Researcher: The target is a GRF-type domain-containing protein from Asteroideae: MEYCSCGKLAVLRTSWTPRNPGRRFYGCPDKGSACPFIGWYDPSMCRRSMEIIPGLLRSKNQAEAQARKVKKYLMISWVGFLLVIIGMKM

The starting design is a 71-residue minibinder: PPPWSRRYRRVERYVERRFRYLVEHSGVDVKDPAVVEGFKQMIEAMAEQADLPPSALEALLRKFDRLVAEQ

Co-folded model of the target and the binder:
């Protein structure tokens, strides 16, 4: 059982900064609290993980953007194909 | 003043006191990159807990860099 210096039972909070991506820590249950730091729940990330994870987020975002473009072009291509088929019947 | 200014000052004072304690009582090399990195990780967690804006976090990290440089 971990307690904040204010006497309240600590809660788990998640850090999403590049230095601590996804690392959980014990924090004060009060929102917007400036209570002293209690401690980390998760162990320290290795140096390589800290360098790789932000890059993976950028790469994932880029891949998702590209996938949206490809889906758009495929839809346009299918419409074009259907219009050609319709025109041939005429 | 911004609604977070009191929370910022409390975090700022804690960072300074914790750093001074490290310098004066622990024998740890505060210029060691591992020590600096660990301290910065704590600052980021505290800023998130205190719901501080990114500009306030940057100010805290700059203050910490100055404290290290003064050693």
């Amino acid at each position: 059982m971990e307690y904040c210096s204010c006497g309240k039972l600590a809660v788990l909070r998640t850090s999403w900064t590049p230095r601590n991506p996804g690392r959980r820590f014990y924090g004060c249950p009060d929102k917007g609290s400036a209570c002293p730091f209690i401690g980390w729940y998760d162990p320290s990330m290795c140096r390589r993980s800290m360098e790789i994870i932000p890059g993976l987020l950028r790469s994932k975002n880029q891949a998702e953007a590209q996938a949206r473009k490809v889906k758009k072009y495929l839809m346009i291509s299918w419409v074009g194909f259907l219009l050609v088929i319709i025109g041939m019947k005429m | 003043p911004p609604p977070w200014s009191r929370r910022y000052r409390r975090v700022e004072r804690y960072v300074e006191r914790r750093f001074r304690y490290l310098v004066e009582h622990s024998g740890v090399d505060v210029k060691d990159p591992a020590v600096v990195e660990g301290f910065k990780q704590m600052i980021e967690a505290m800023a998130e807990q205190a719901d501080l804006p990114p500009s306030a976090l940057e100010a805290l990290l700059r203050k910490f860099d100055r404290l290290v440089a003064e050693q």

How does it sit on the target?

Modeller: The predictions give it no reliable placement. All structures and binding outcomes here are computed, and none is measured. Residues belong to the binder unless I assign them to the target.

Researcher: If we put phenylalanine in place of Tyr14, in helix 1, do we lose affinity?

Modeller: No, predicted affinity is about the same. The swap removes a hydroxyl and keeps the ring, but neither version has a dependable pose to interpret. The starting design remains the parent sequence, the best so far, on which the next variant is built.

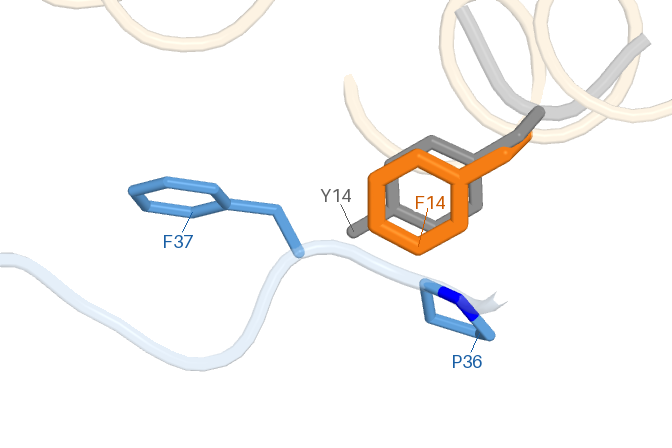
Phenylalanine (orange) in place of Tyr14 (gray), with target Pro36 and Phe37 (blue). Each close-up shows one of several predicted models, with close polar atoms joined by dashes; only those that persist from model to model count as bonds in the text.

Researcher: Would a variant with glutamine in place of Glu48 and glutamate in place of Asp51 be preferred over the parent sequence?

Modeller: Yes, it is predicted to bind better, and a definite pose appears. Gln48, in helix 2, hydrogen-bonds to the backbone of target Thr14 and Trp16 and rests against target Ser15. Glu51, in the following loop, lies against target Lys31 and Gly32. An amide can donate hydrogen bonds where a carboxylate cannot, which may explain the gain, though the swaps are not separated here. Both carry forward.

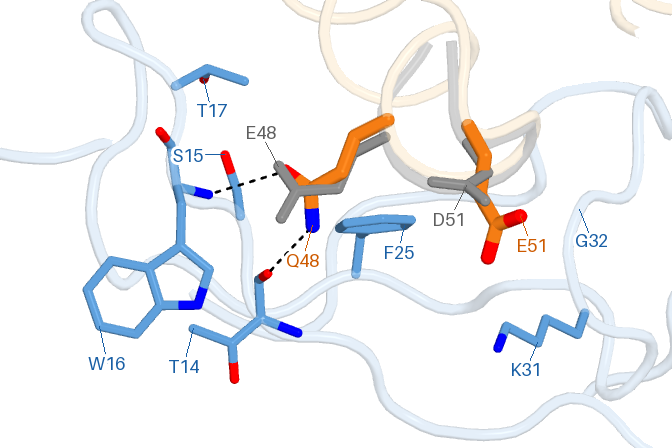
Glutamine in place of Glu48 and glutamate in place of Asp51, with target Thr14, Ser15, Trp16, Lys31 and Gly32.

Researcher: What happens to affinity with tyrosine in place of Gln49 and serine in place of Ala50?

Modeller: Predicted affinity falls sharply. In the parent sequence, Gln49, near the end of helix 2, hydrogen-bonds to the backbone of target Cys28, Ser33 and Cys35. Ala50 makes a backbone hydrogen bond with target Ser33 and touches target Ala34. The variant has no reliable pose. Tyrosine may be too bulky for that target loop, but serine could contribute too.

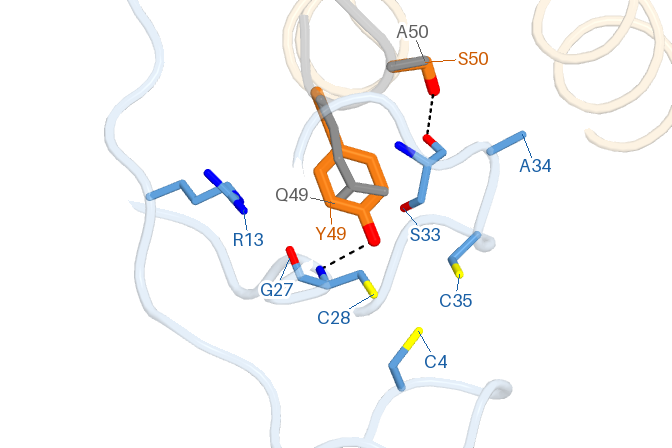
Tyrosine in place of Gln49 and serine in place of Ala50, with target Cys28, Ser33, Ala34 and Cys35.

Researcher: What happens to binding with tyrosine in place of Arg7?

Modeller: It is predicted to go down. Arg7, in helix 1, leans on target Gly32, and with tyrosine the placement becomes uncertain. A rigid ring may suit this loop less than a flexible chain does, though that contact is thin evidence.

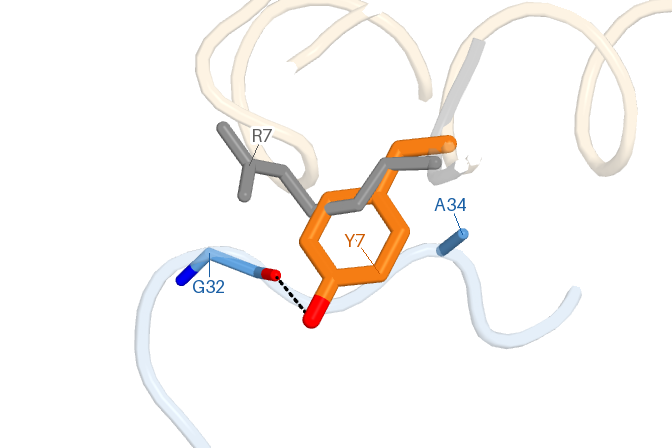
Tyrosine in place of Arg7, with target Gly32 and Ala34.

Researcher: Is the binder worse with alanine in place of Gln41 and leucine in place of Ala56?

Modeller: No, it is expected to bind about the same, so the parent sequence stays. Gln41, in helix 2, lies against target Arg19 and Asn20 and hydrogen-bonds to target Arg23. Alanine only grazes target Arg19, Asn20 and Trp40, suggesting that the hydrogen bond brings little net benefit. Position 56, in helix 3, makes no lasting target contact either way.

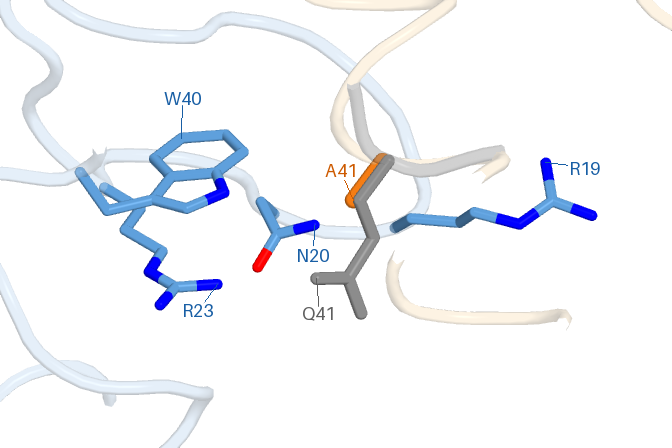
Alanine in place of Gln41, with target Arg19, Asn20, Arg23 and Trp40.

Researcher: If we put glutamine in place of Glu44, do we lose affinity?

Modeller: Yes, computed affinity falls. Glu44, in helix 2, hydrogen-bonds to target Thr17 and forms a salt bridge with target Arg19, whereas the variant has no settled pose. Glutamine keeps nearly the same shape, so the missing negative charge is the likely cause.

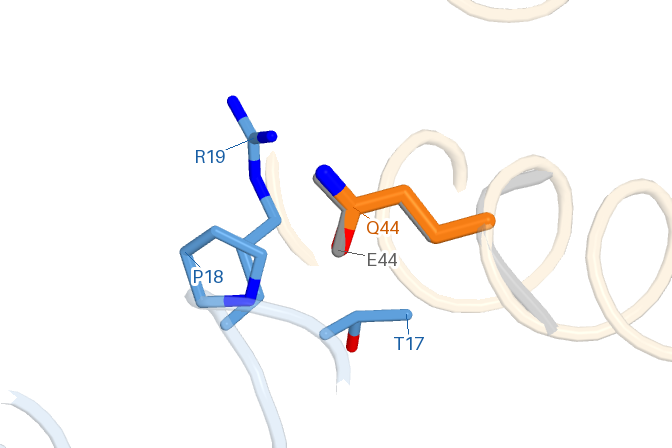
Glutamine in place of Glu44, laid onto the earlier design's pose, with target Thr17, Pro18 and Arg19.

Researcher: Would phenylalanine in place of Glu44, with valine in place of Leu61, be preferred?

Modeller: No, the parent sequence is predicted to bind far better. Phenylalanine can supply neither the salt bridge nor the side-chain hydrogen bond of Glu44, and the placement becomes unreliable. Leu61, in helix 3, only brushes target Arg19, but valine is less suited to helices and may add to the loss.

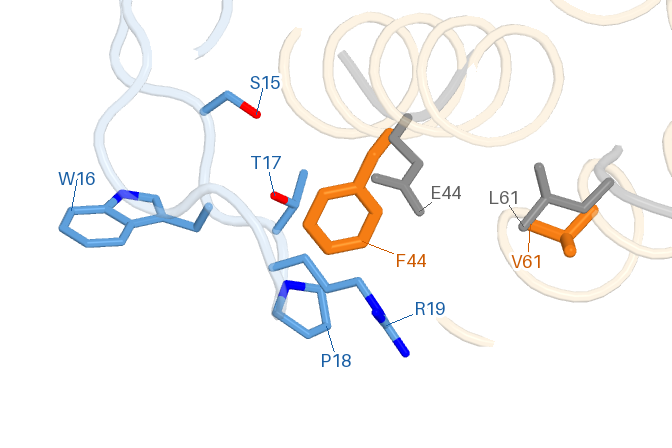
Phenylalanine in place of Glu44 and valine in place of Leu61, with target Ser15 through Arg19.

Researcher: What happens to affinity with methionine in place of Gln41 and isoleucine in place of Gln49?

Modeller: Modelled affinity falls steeply, and no clear pose remains. These nonpolar side chains cannot reproduce the glutamines' hydrogen bonds. Since alanine is tolerated at 41, I suspect position 49 and its bonds to the target backbone, although this pair cannot establish that.

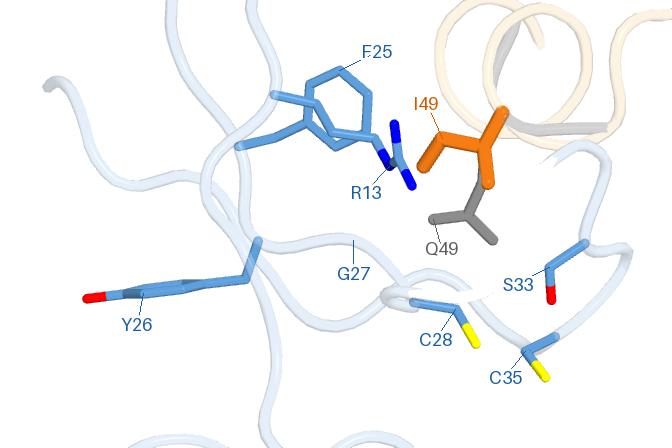
Isoleucine in place of Gln49, laid onto the earlier design's pose, with target Gly27, Cys28, Ser33 and Cys35.

Researcher: What happens to binding with phenylalanine in place of Lys40 and serine in place of Glu44?

Modeller: It is expected to go down, with the pose left uncertain. Lys40, in helix 2, lies against target Arg19, putting two positive charges close together. Phenylalanine would remove that repulsion, but serine gives up the salt bridge to the same arginine, which plausibly outweighs any relief.

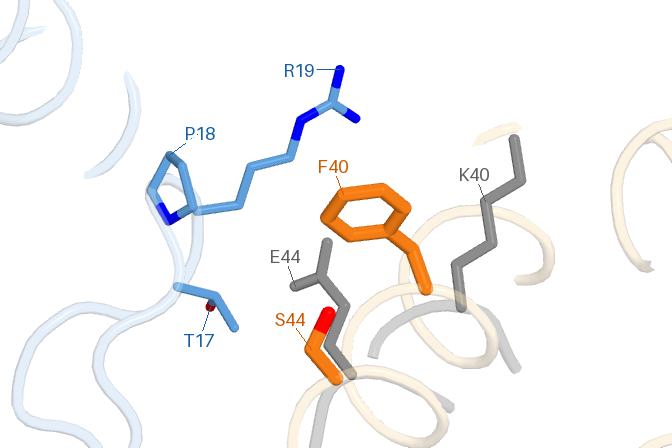
Phenylalanine in place of Lys40 and serine in place of Glu44, with target Thr17, Pro18 and Arg19.

Researcher: Is the binder worse with asparagine in place of Gln49?

Modeller: Yes, it is predicted to bind far worse, and it loses its defined placement. Asparagine keeps the amide but is one methylene shorter. Reach therefore seems essential: the amide probably has to extend far enough into the target loop to meet the backbone there.

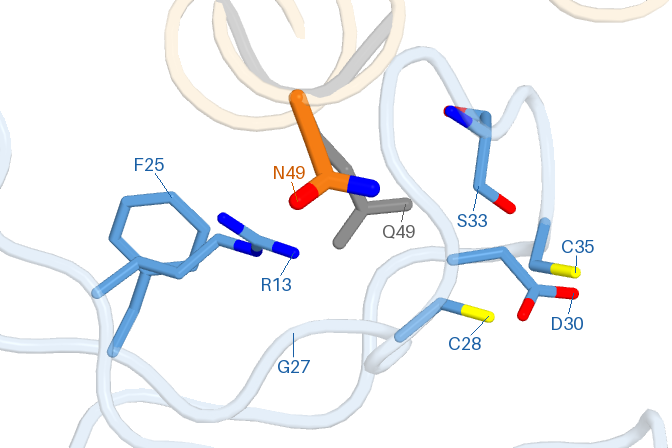
Asparagine in place of Gln49, laid onto the earlier design's pose, with target Cys28, Ser33 and Cys35.

Researcher: If we put histidine in place of Ala50, do we lose affinity?

Modeller: Yes, predicted affinity drops a long way, with no dependable pose. Ala50 sits against target Ala34 while its backbone bonds to that of target Ser33. Such a close approach probably leaves no room for a ring.

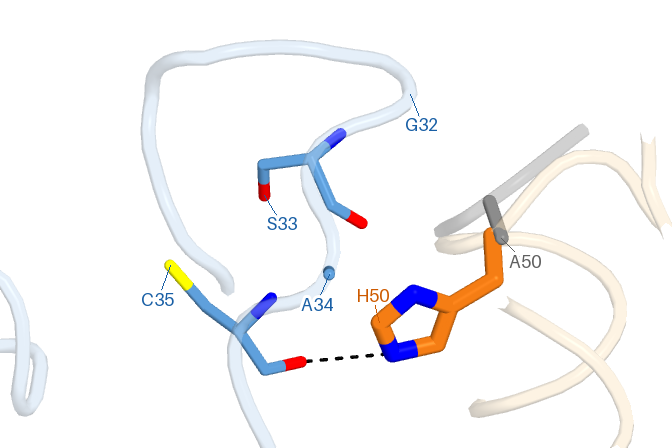
Histidine in place of Ala50, with target Gly32, Ser33, Ala34 and Cys35.

Researcher: Would a variant with glycine in place of Gln41 be preferred?

Modeller: Yes, it is predicted to bind far better, and it becomes the parent sequence. Glycine gives up the hydrogen bond to target Arg23 and only skims target Arg19, Asn20 and Trp40, while Arg7 gains contact with target Ala34. Removing the side chain may let the helix settle more comfortably, despite glycine's usual cost to helix stability. Yet the alanine-containing variant makes the same light contacts without a gain, so contacts do not fully explain this.

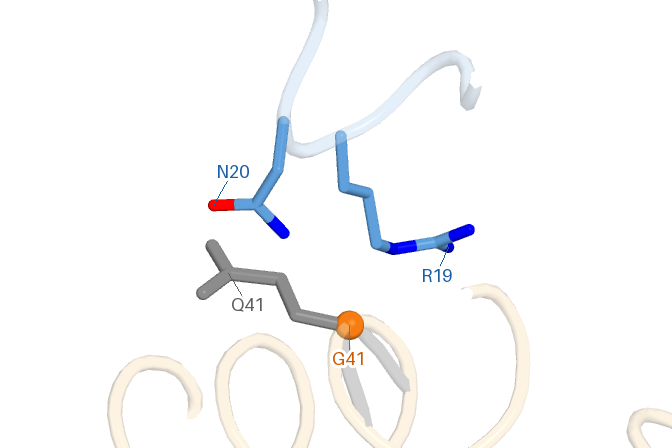
Glycine in place of Gln41, the old binder laid onto the new pose, with target Arg19 and Asn20.

Researcher: What happens to affinity with glutamate in place of Gln48 and asparagine in place of Gln49?

Modeller: Computed affinity falls heavily. Both glutamines hydrogen-bond to the target backbone in the parent sequence, and the variant cannot be placed reliably. Position 48 loses its side-chain donor and 49 loses reach. Asparagine alone is already very damaging, so glutamate's share is unclear.

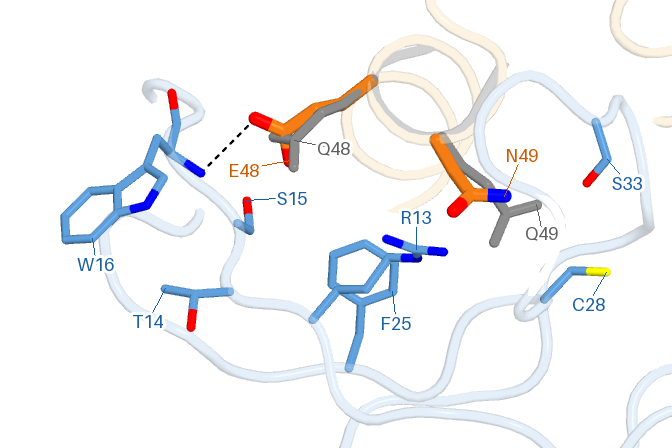
Glutamate in place of Gln48 and asparagine in place of Gln49, with target Thr14, Trp16, Cys28 and Ser33.

Researcher: What happens to binding with glycine in place of both Glu37 and Ala50?

Modeller: It is predicted to go down. Glu37, in helix 2, forms a salt bridge with target Arg19, which glycine hardly reaches. Gly50 keeps the backbone bond to target Ser33 but loses the contact with target Ala34. Either loss could matter, as could a more flexible helix.

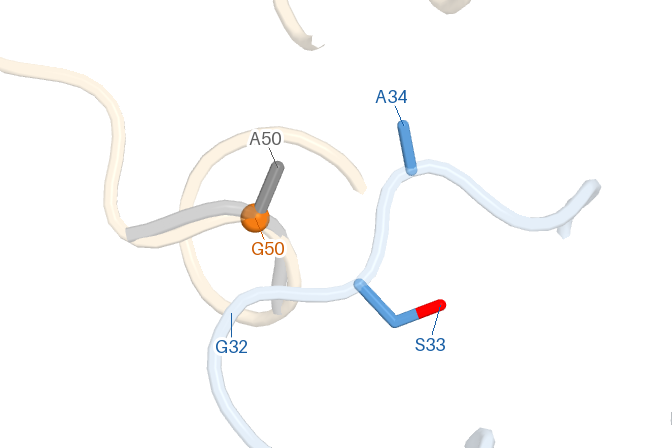
Glycine in place of Ala50, with target Gly32, Ser33 and Ala34.

Researcher: Is the binder worse with arginine in place of both Tyr21 and its own Ala34?

Modeller: No, modelled binding is about the same, and neither swap is kept. Position 21, in helix 1, has no consistent target contact before or after. The binder's Ala34, in helix 2, lightly touches target Cys46 and Arg48, and arginine there makes no lasting contact. Both positions appear peripheral.

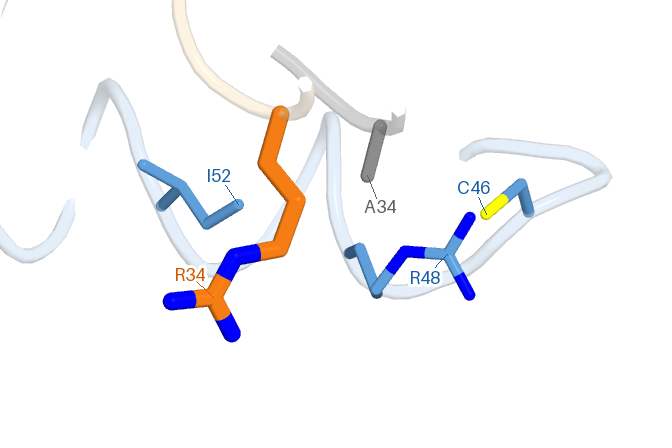
Arginine in place of the binder's Ala34, with target Cys46, Arg48 and Ile52.

Researcher: If we put histidine in place of both Gly38 and Gln48, do we lose affinity?

Modeller: Yes, predicted affinity falls greatly. His48 keeps the hydrogen bond to the backbone of target Thr14 and touches target Ser15 and Thr17, but loses the bond to target Trp16. Gly38, in helix 2, grazes target Ser49 and Ile52, whereas His38 has no stable contact. Gln49 gains contact with target Phe25, which does not compensate. The ring may imitate the amide at 48 poorly, but bulk at 38 could also be responsible.

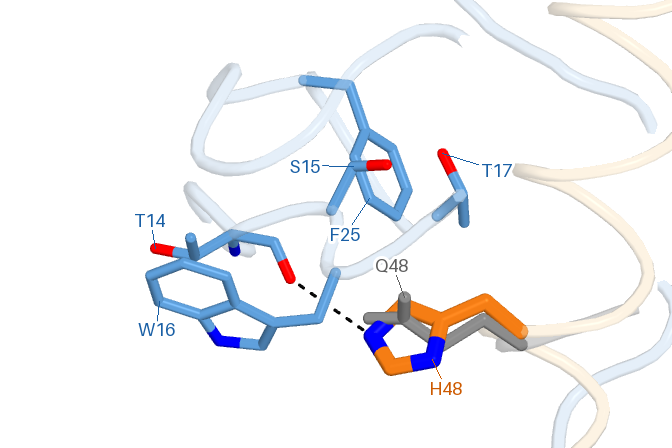
Histidine in place of Gln48, with target Thr14, Ser15, Trp16, Thr17 and Phe25.

Researcher: Would asparagine in place of Val28, with tryptophan in place of Glu51, be preferred over the parent sequence?

Modeller: No, neither design is predicted to bind better, so the parent sequence stays. Loop position 28 makes no persistent target contact either way. Trp51 rests on target Lys31 and Gly32, where Glu51 now meets only the glycine, while Glu37 loses its packing against target Arg19. These changes may offset each other or simply matter little.

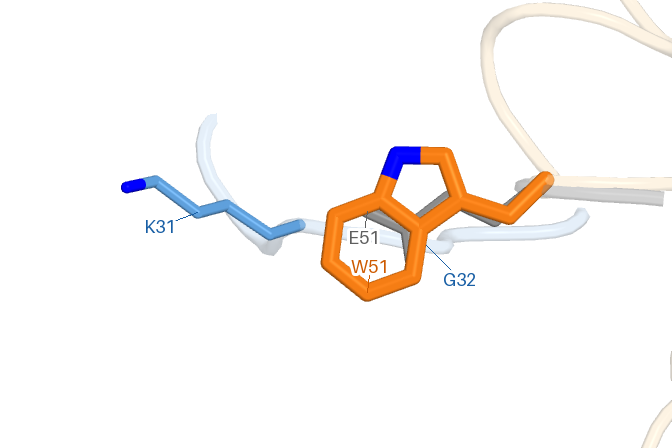
Tryptophan in place of Glu51, with target Lys31 and Gly32.

Researcher: Which design is best overall?

Modeller: The one with glycine in place of Gln41, glutamine in place of Glu48 and glutamate in place of Asp51. It has a confidently modelled interface and is predicted to bind far better than the start: PPPWSRRYRRVERYVERRFRYLVEHSGVDVKDPAVVEGFKGMIEAMAQQAELPPSALEALLRKFDRLVAEQ

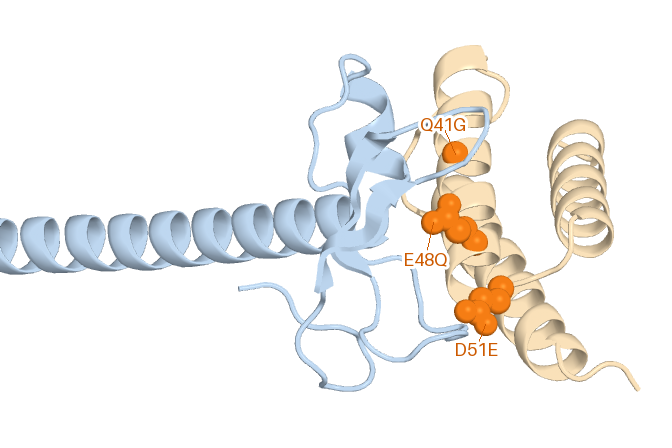
The final complex, with the target pale blue, the binder pale orange and side chains that differ from the start as orange spheres.

Researcher: What does this target want from a binder?

Modeller: The predictions favor an interface carried by helix 2. Glutamines at 48 and 49 bond to the target backbone, alanine at 50 fits closely against a target loop, and glycine is the best residue tried at 41. Glutamate at 44, and probably at 37, suits target Arg19.

In the final model, Met42, Ala45 and Met46 also gather around target Phe37, Leu22 and Phe39 meet target Ile52, and Asp32 pairs with target Arg48, though no variant tests these. Positions 21, 28, 34, 51 and 56 appear tolerant.

The predictions favor keeping Arg7 over tyrosine, and they argue against shortening Gln49, adding bulk at 50 or removing the negative charge at 44.